Student: The target is Polymerase beta nucleotidyltransferase domain-containing protein.

Target sequence: MINENEKQIIITWAKKFNVRELFVFGSSLEKGSDANDIDLAVRGISPGDFFDFQGKLLRFLSKPVDVINLANKSGFTEAIEKNGVKIYEHTA

Starting nanobody: QVQLVESGGGLVQAGGSLRLSCAVSGRISDDYVAGWFRQAPGKEREFVATIDRISGDTLYADSVKGRFTISRDTAKNMVFLQMNSLKIEDTALYYCAVHEITWDILRRRYRYYDYWGQGTQVTVSS

Co-folded model of the target and the binder:
Amino acid sequence: MINENEKQIIITWAKKFNVRELFVFGSSLEKGSDANDIDLAVRGISPGDFFDFQGKLLRFLSKPVDVINLANKSGFTEAIEKNGVKIYEHTA
Amino acid sequence: QVQLVESGGGLVQAGGSLRLSCAVSGRISDDYVAGWFRQAPGKEREFVATIDRISGDTLYADSVKGRFTISRDTAKNMVFLQMNSLKIEDTALYYCAVHEITWDILRRRYRYYDYWGQGTQVTVSS
């Protein structure tokens, strides 16, 4: 499960990049788990901005981060949307 | 080994200012992100501000934005936190932290190392 410091860093970067929605999935959702990776999925970010966003997270977090762009639809992304926990949503 | 030594804490009246310093020493790459975290009694440690040593990119918690400024001196390998307009709720033990990101050629993966200081107390009185 991601801790509050990691969550605050992630959300603050999502705001700076105007991300519409951000989800946590995978082992990052397990209570009491020291997940080795942070698993995130995002919607509403351009492909170019996505790479920059991923780069900021890789630099500013203290463990590896996997970020999925939900614009690339698949069965995997649909499962993330169904089973993930949304931790940030920008309301226009 | 890597050592982080904080200084500059103390007692200050609300509305006042303090400047925290963190000296980073030991065998560490130049490629790290440094930051300040704080812990008030009975609360979890919280993020305050971070800075990428190379790019100078900064990030602030909403609670301190506009009042605190993080900076670094790359030549002296130091990190600073200028704290203005201090409030009673800023009272906490402030920790300097550094995470180093290196490419491990043998394992073909990134390695992450976290280092923490002992903390310096900031007490804001009314």

Tutor: All structures and binding outcomes here are computed, not measured.

Student: Numbering sequentially along each chain, what does the binder replacement Ile51Met do in CDR2?

Tutor: It ranks about the same as the start, which remains the running best. The starting nanobody has no reliable placement on the target, and Met51 only grazes target Phe60.

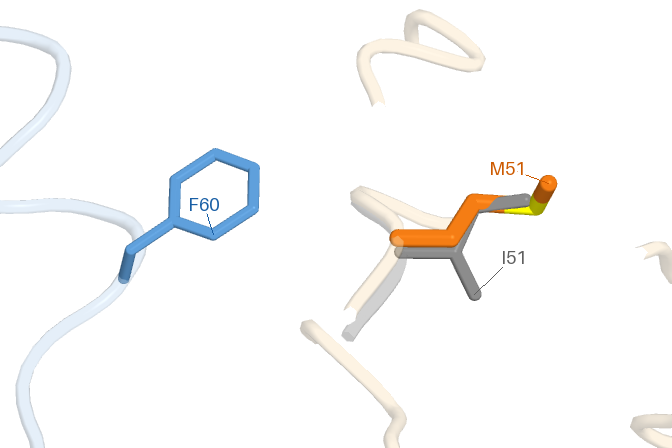
Ile51Met near target Phe60, with the old side chain gray, the new one orange and target residues blue. Throughout, dashed lines are the polar contacts of just the one model drawn; only those that persist from model to model count as bonds in the text.

Student: What about Thr50Leu, next door?

Tutor: It is predicted to improve binding greatly and becomes the running best. Where the pose was uncertain, Leu50 now rests against the target's helical residues Ile9 and Phe60. A longer, wholly nonpolar side chain probably anchors the nanobody on this hydrophobic patch.

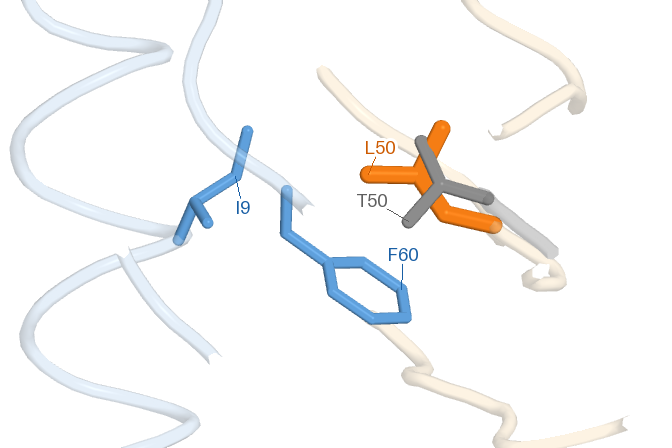
Thr50Leu with target Ile9 and Phe60.

Student: With Leu50 in place, how does Tyr112His fare in CDR3?

Tutor: No real change is predicted, so tyrosine stays. Both rings lie against the target loop at Ser62, Lys63 and Pro64, and histidine also reaches Leu58. Either flat side chain seems to serve.

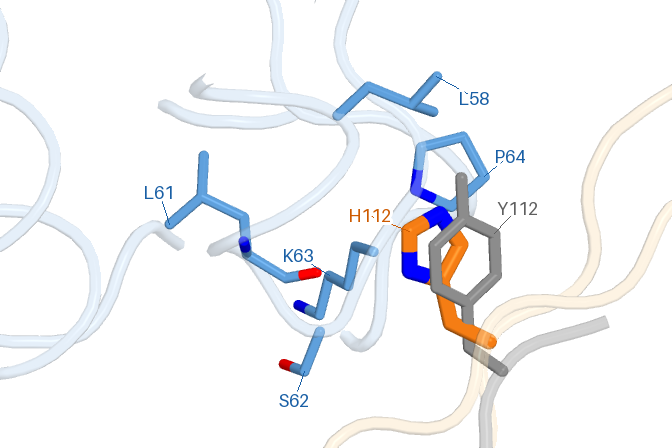
Tyr112His with target Leu58 and Leu61 through Pro64.

Student: And Asp114Lys, also in CDR3?

Tutor: This is a predicted gain, and it is carried forward. Asp114 only brushes target Ser62, whereas lysine packs against it and hydrogen-bonds to the backbone of Leu61. Binder His99 and Glu100 also gain hydrogen bonds to the target. Lysine's reach and donor group may help seat CDR3 along this loop.

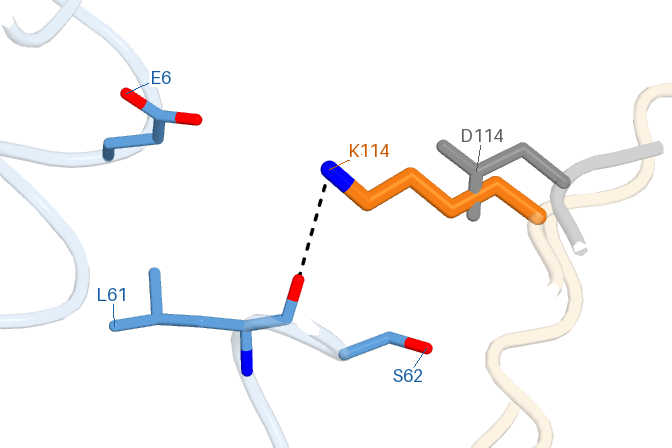
Asp114Lys with target Glu6, Leu61 and Ser62.

Student: What happens with Leu59Glu in CDR2?

Tutor: It is expected to reduce affinity sharply. Binder Leu59 nestles among target Ile9, Thr12, Trp13, Lys16 and Phe60, but with glutamate the nanobody has no dependable pose. Burying a charge on this largely nonpolar surface is probably too costly, even with a lysine nearby.

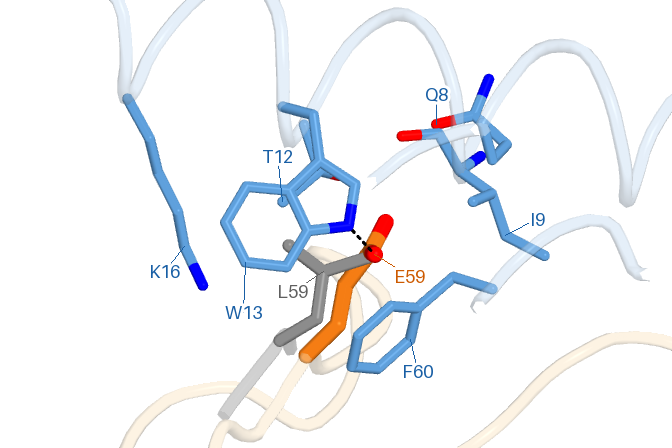
Leu59Glu with target Ile9, Thr12, Trp13, Lys16 and Phe60.

Student: How does Tyr112Asn compare with the running best?

Tutor: It ranks worse. Asparagine keeps tyrosine's contacts with target Ser62 and Lys63 but loses Leu58 and Pro64, and the hydrogen bonds from binder His99 and Glu100 disappear. A small amide apparently covers the loop less well than a ring.

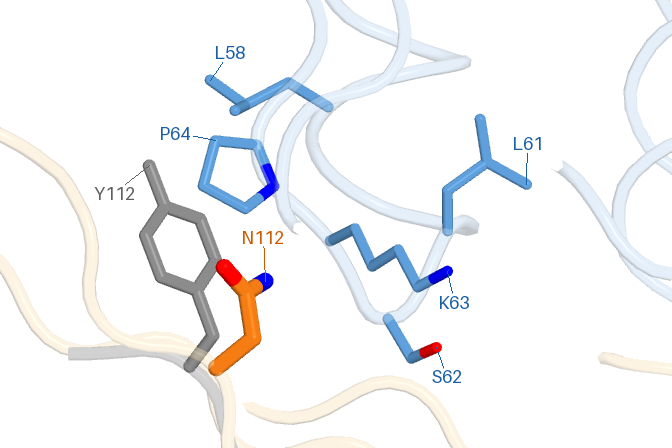
Tyr112Asn with target Leu58 and Leu61 through Pro64.

Student: What does His99Asn do in CDR3?

Tutor: It is predicted to strengthen binding, and joins Leu50 and Lys114 in the running best. Both residues touch target Ser62, but the hydrogen bond moves from the backbone of Phe60 to that of Leu61. Nearby contacts rearrange too, with binder Ile101 shifting from target Leu58 to Arg59. The smaller polar side chain may fit more easily here.

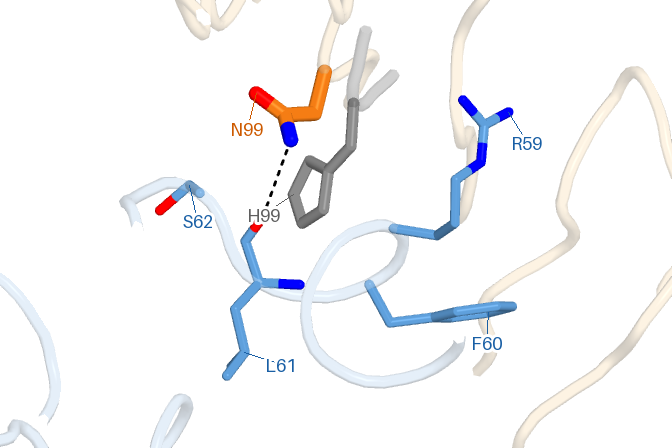
His99Asn with target Arg59 through Ser62.

Student: And Leu59Phe?

Tutor: The result is a large predicted loss. Phenylalanine still meets target Thr12 and Phe60 but gives up leucine's contacts with Ile9 and Trp13. In the binder framework, Phe37 and Arg45 lose target Asn5, and Phe47 moves from Ile9 to Asn5. The bulky ring may displace the nanobody, so hydrophobicity alone seems insufficient.

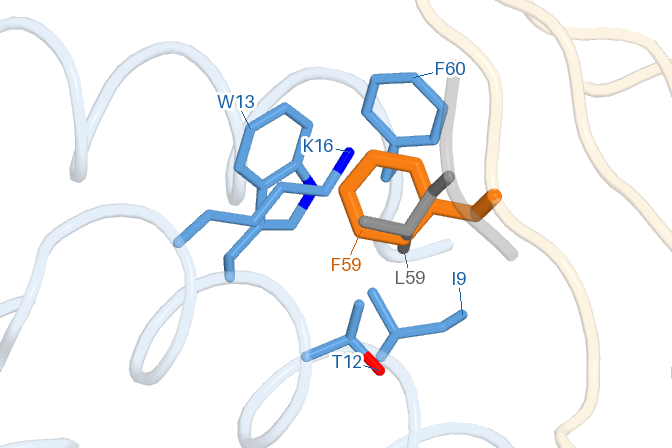
Leu59Phe with target Ile9, Thr12, Trp13, Lys16 and Phe60.

Student: What about Leu50Val?

Tutor: It ranks far worse. Valine keeps target Phe60 but no longer reaches Ile9, and binder Leu59 loses Phe60. Valine is short and branches near the backbone, like the original threonine, which suggests that leucine's reach matters as well as its nonpolar character.

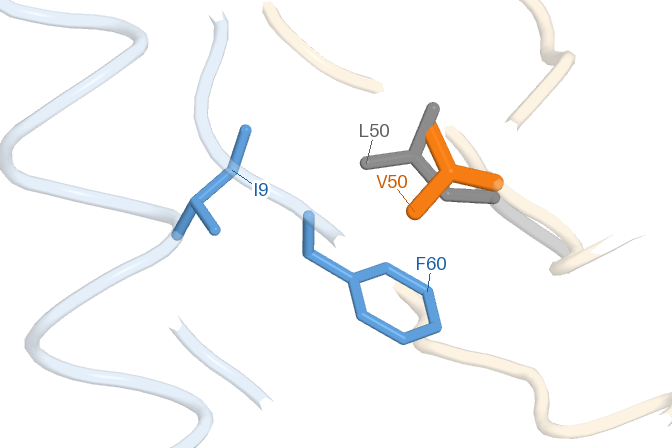
Leu50Val with target Ile9 and Phe60.

Student: How does Tyr112Thr fare?

Tutor: It is predicted to impair binding. In the running best, Tyr112 hydrogen-bonds to the backbone of target Leu58 and lies along Leu61 through Pro64. Threonine bonds to the backbone of Leu61 and Ser62 but loses that packing. As with asparagine, a small polar group seems a poor substitute for a ring.

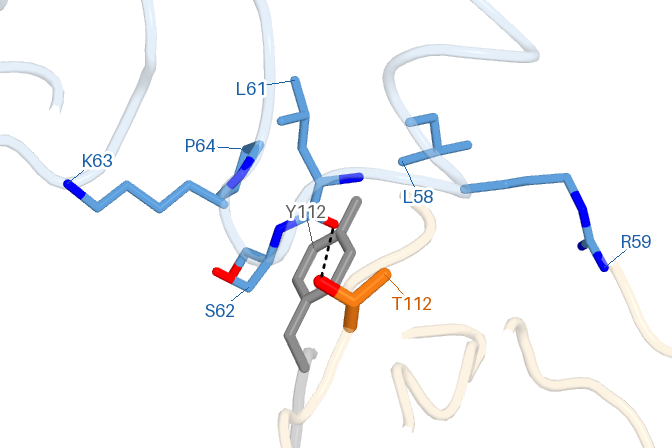
Tyr112Thr with target Leu58, Arg59 and Leu61 through Pro64.

Student: What follows from Asn99Ser?

Tutor: Predicted binding is essentially unchanged, and asparagine stays. Serine loses the hydrogen bond to target Leu61 and only skims Ser62. That bond therefore looks dispensable, and small size may explain asparagine's advantage over histidine better.

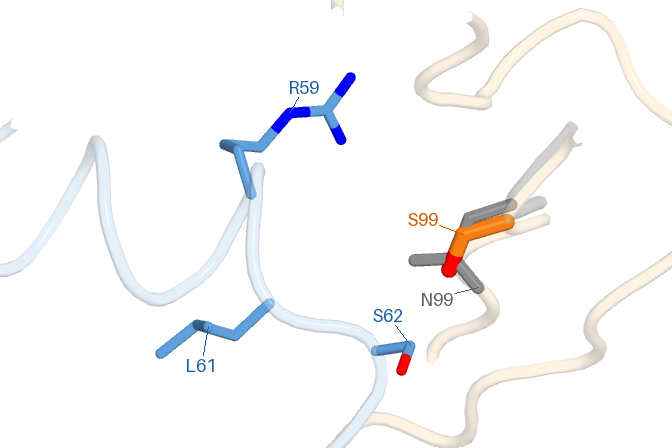
Asn99Ser with target Arg59, Leu61 and Ser62.

Student: And Arg109Gly in CDR3?

Tutor: It ranks level with the running best and is not kept. Arginine makes only glancing contact with target Asp37 and Pro64, and glycine makes no lasting contact. This side chain appears to contribute little.

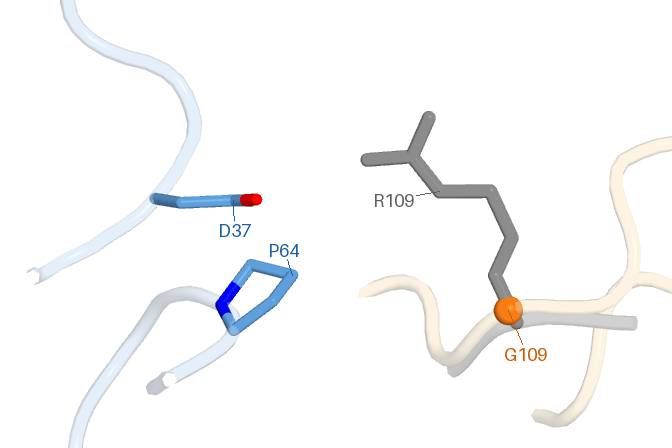
Arg109Gly with target Asp37 and Pro64.

Student: What does Ile101Trp do in the same loop?

Tutor: It is predicted to weaken binding. Both side chains lean on target Arg59, but with tryptophan, binder Tyr110 loses its contact with target Leu58, and binder Asn99 and Tyr112 lose their hydrogen bonds. The large indole may push its neighbors out of position.

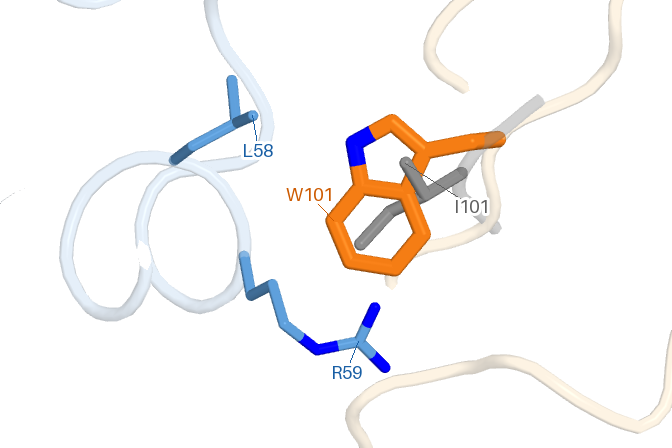
Ile101Trp with target Leu58 and Arg59.

Student: How about Leu59Asn?

Tutor: A steep loss is predicted. Asparagine hydrogen-bonds to the backbone of target Ile9 and still touches Trp13 and Phe60, but leucine's packing on Ile9 and Thr12 is gone. Together with glutamate and phenylalanine, this suggests that the site needs both leucine's shape and its nonpolar surface.

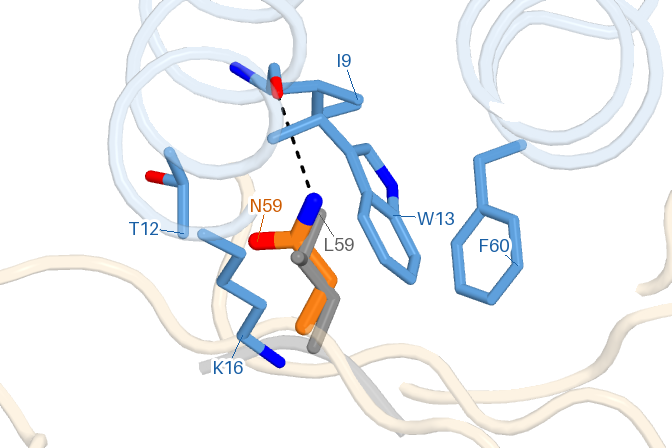
Leu59Asn with target Ile9, Thr12, Trp13, Lys16 and Phe60.

Student: What happens with Lys114Arg?

Tutor: It ranks worse, so lysine stays. In the running best, Lys114 now only grazes target Ser62, and arginine does the same. The contacts do not explain the difference, but positive charge alone seems unable to account for lysine's benefit.

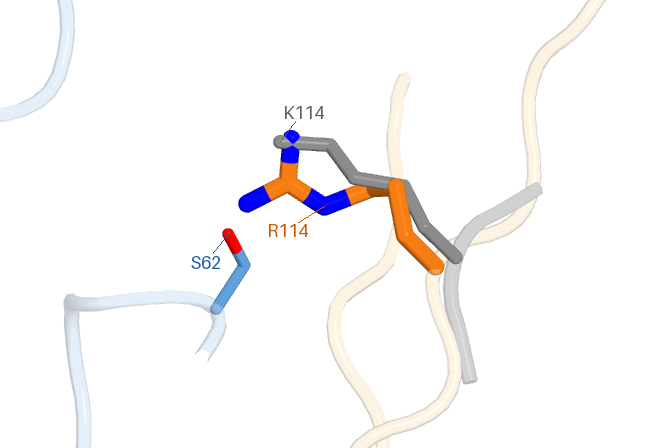
Lys114Arg with target Ser62.

Student: And Asp31Glu in CDR1?

Tutor: This replacement is expected to reduce affinity. Either acid forms a salt bridge with target Arg59, but with glutamate, binder Asn99 and Tyr112 lose their hydrogen bonds to the target backbone. Accommodating the longer side chain may shift CDR3 slightly away from its partners.

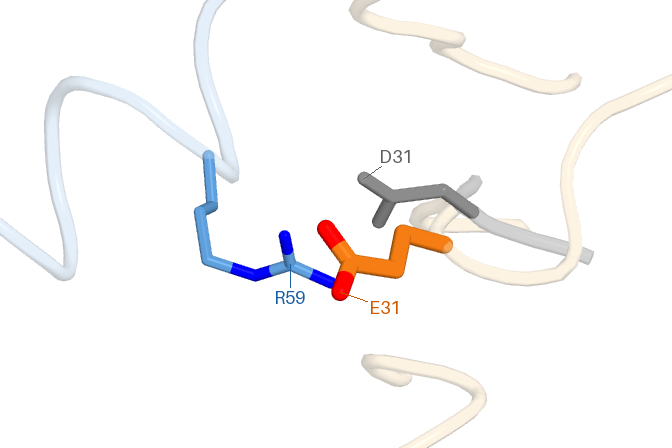
Asp31Glu with target Arg59.

Student: What about Ile54Pro in CDR2?

Tutor: The prediction is neutral, and isoleucine stays. Both residues sit at the fringe of the interface, just brushing target Arg59, which probably explains the tolerance.

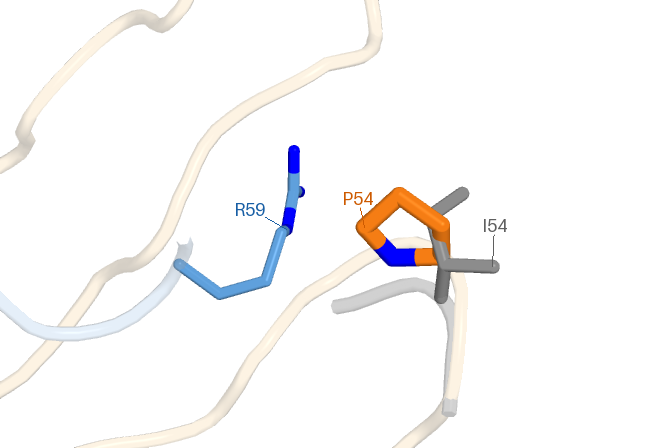
Ile54Pro with target Arg59.

Student: How does Asp52Ser fare, also in CDR2?

Tutor: It is predicted to weaken binding greatly. Serine keeps the contact with target Phe60 but loses aspartate's salt bridge to Arg59. Binder Asp57 and Tyr110 also lose packing contacts. A negative charge here probably helps hold the arginine and organize the surrounding interface.

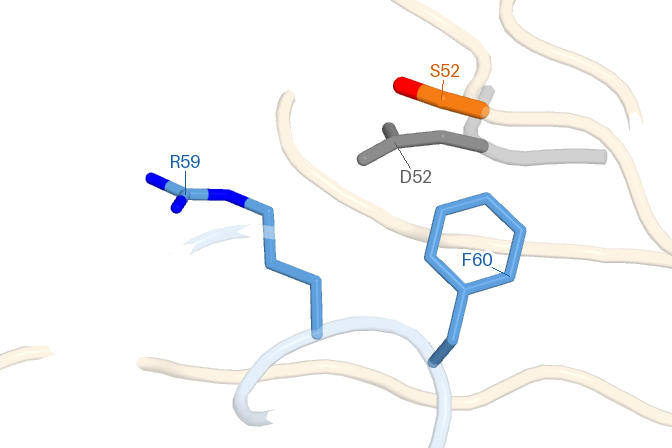
Asp52Ser with target Arg59 and Phe60.

Student: And Asn99Lys?

Tutor: It ranks worse, so asparagine stays. Lysine retains the hydrogen bond to target Leu61 and the contact with Ser62, while adding packing on Leu61 and a bond to the backbone of Arg59. Those contacts do not explain the loss, though it fits a preference for small, neutral side chains here.

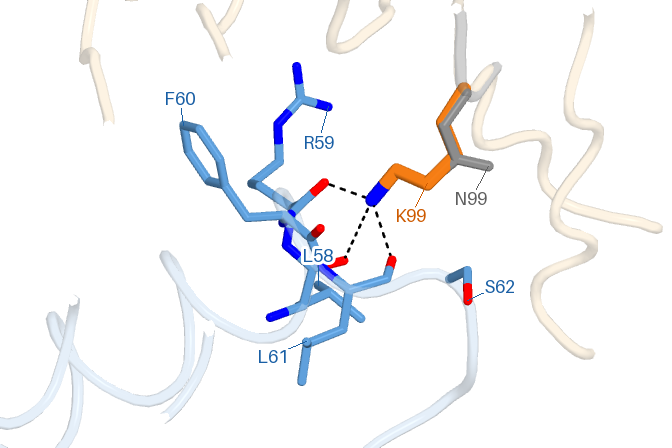
Asn99Lys with target Leu58 through Ser62.

Student: Which design is best overall?

Tutor: The one combining Thr50Leu, Asp114Lys and His99Asn. It ranks far better than the start and has a confidently predicted interface, with Thr50Leu supplying the largest step.

Final sequence: QVQLVESGGGLVQAGGSLRLSCAVSGRISDDYVAGWFRQAPGKEREFVALIDRISGDTLYADSVKGRFTISRDTAKNMVFLQMNSLKIEDTALYYCAVNEITWDILRRRYRYYKYWGQGTQVTVSS

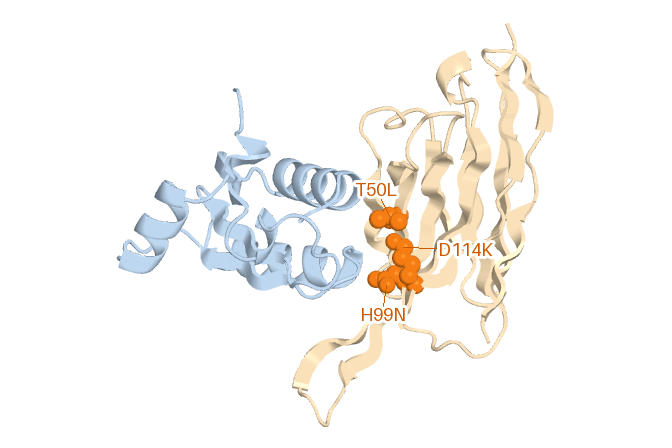
The whole final complex, with the target pale blue, the binder pale orange and the side chains that differ from the start as orange spheres.

Student: What does this target want from a binder?

Tutor: The predictions favor leucines at binder positions 50 and 59, covering the hydrophobic patch around target Ile9, Trp13 and Phe60. They also favor aspartates at binder positions 31 and 52, paired with target Arg59. Binder Asp57 and Asp62 form further modelled salt bridges, with target Lys56 and Lys15 respectively, though neither position is varied here.

Along the target stretch from Leu58 to Pro64, the preference is for a ring at binder position 112, a small polar residue at 99, isoleucine over tryptophan at 101, and lysine at 114. Binder positions 54 and 109 appear tolerant.

The predictions argue against shortening Leu50, making position 59 charged, polar or bulkier, removing the charge at 52, or lengthening the acid at 31. They also suggest that an added hydrogen bond is a poor trade for well-fitted packing.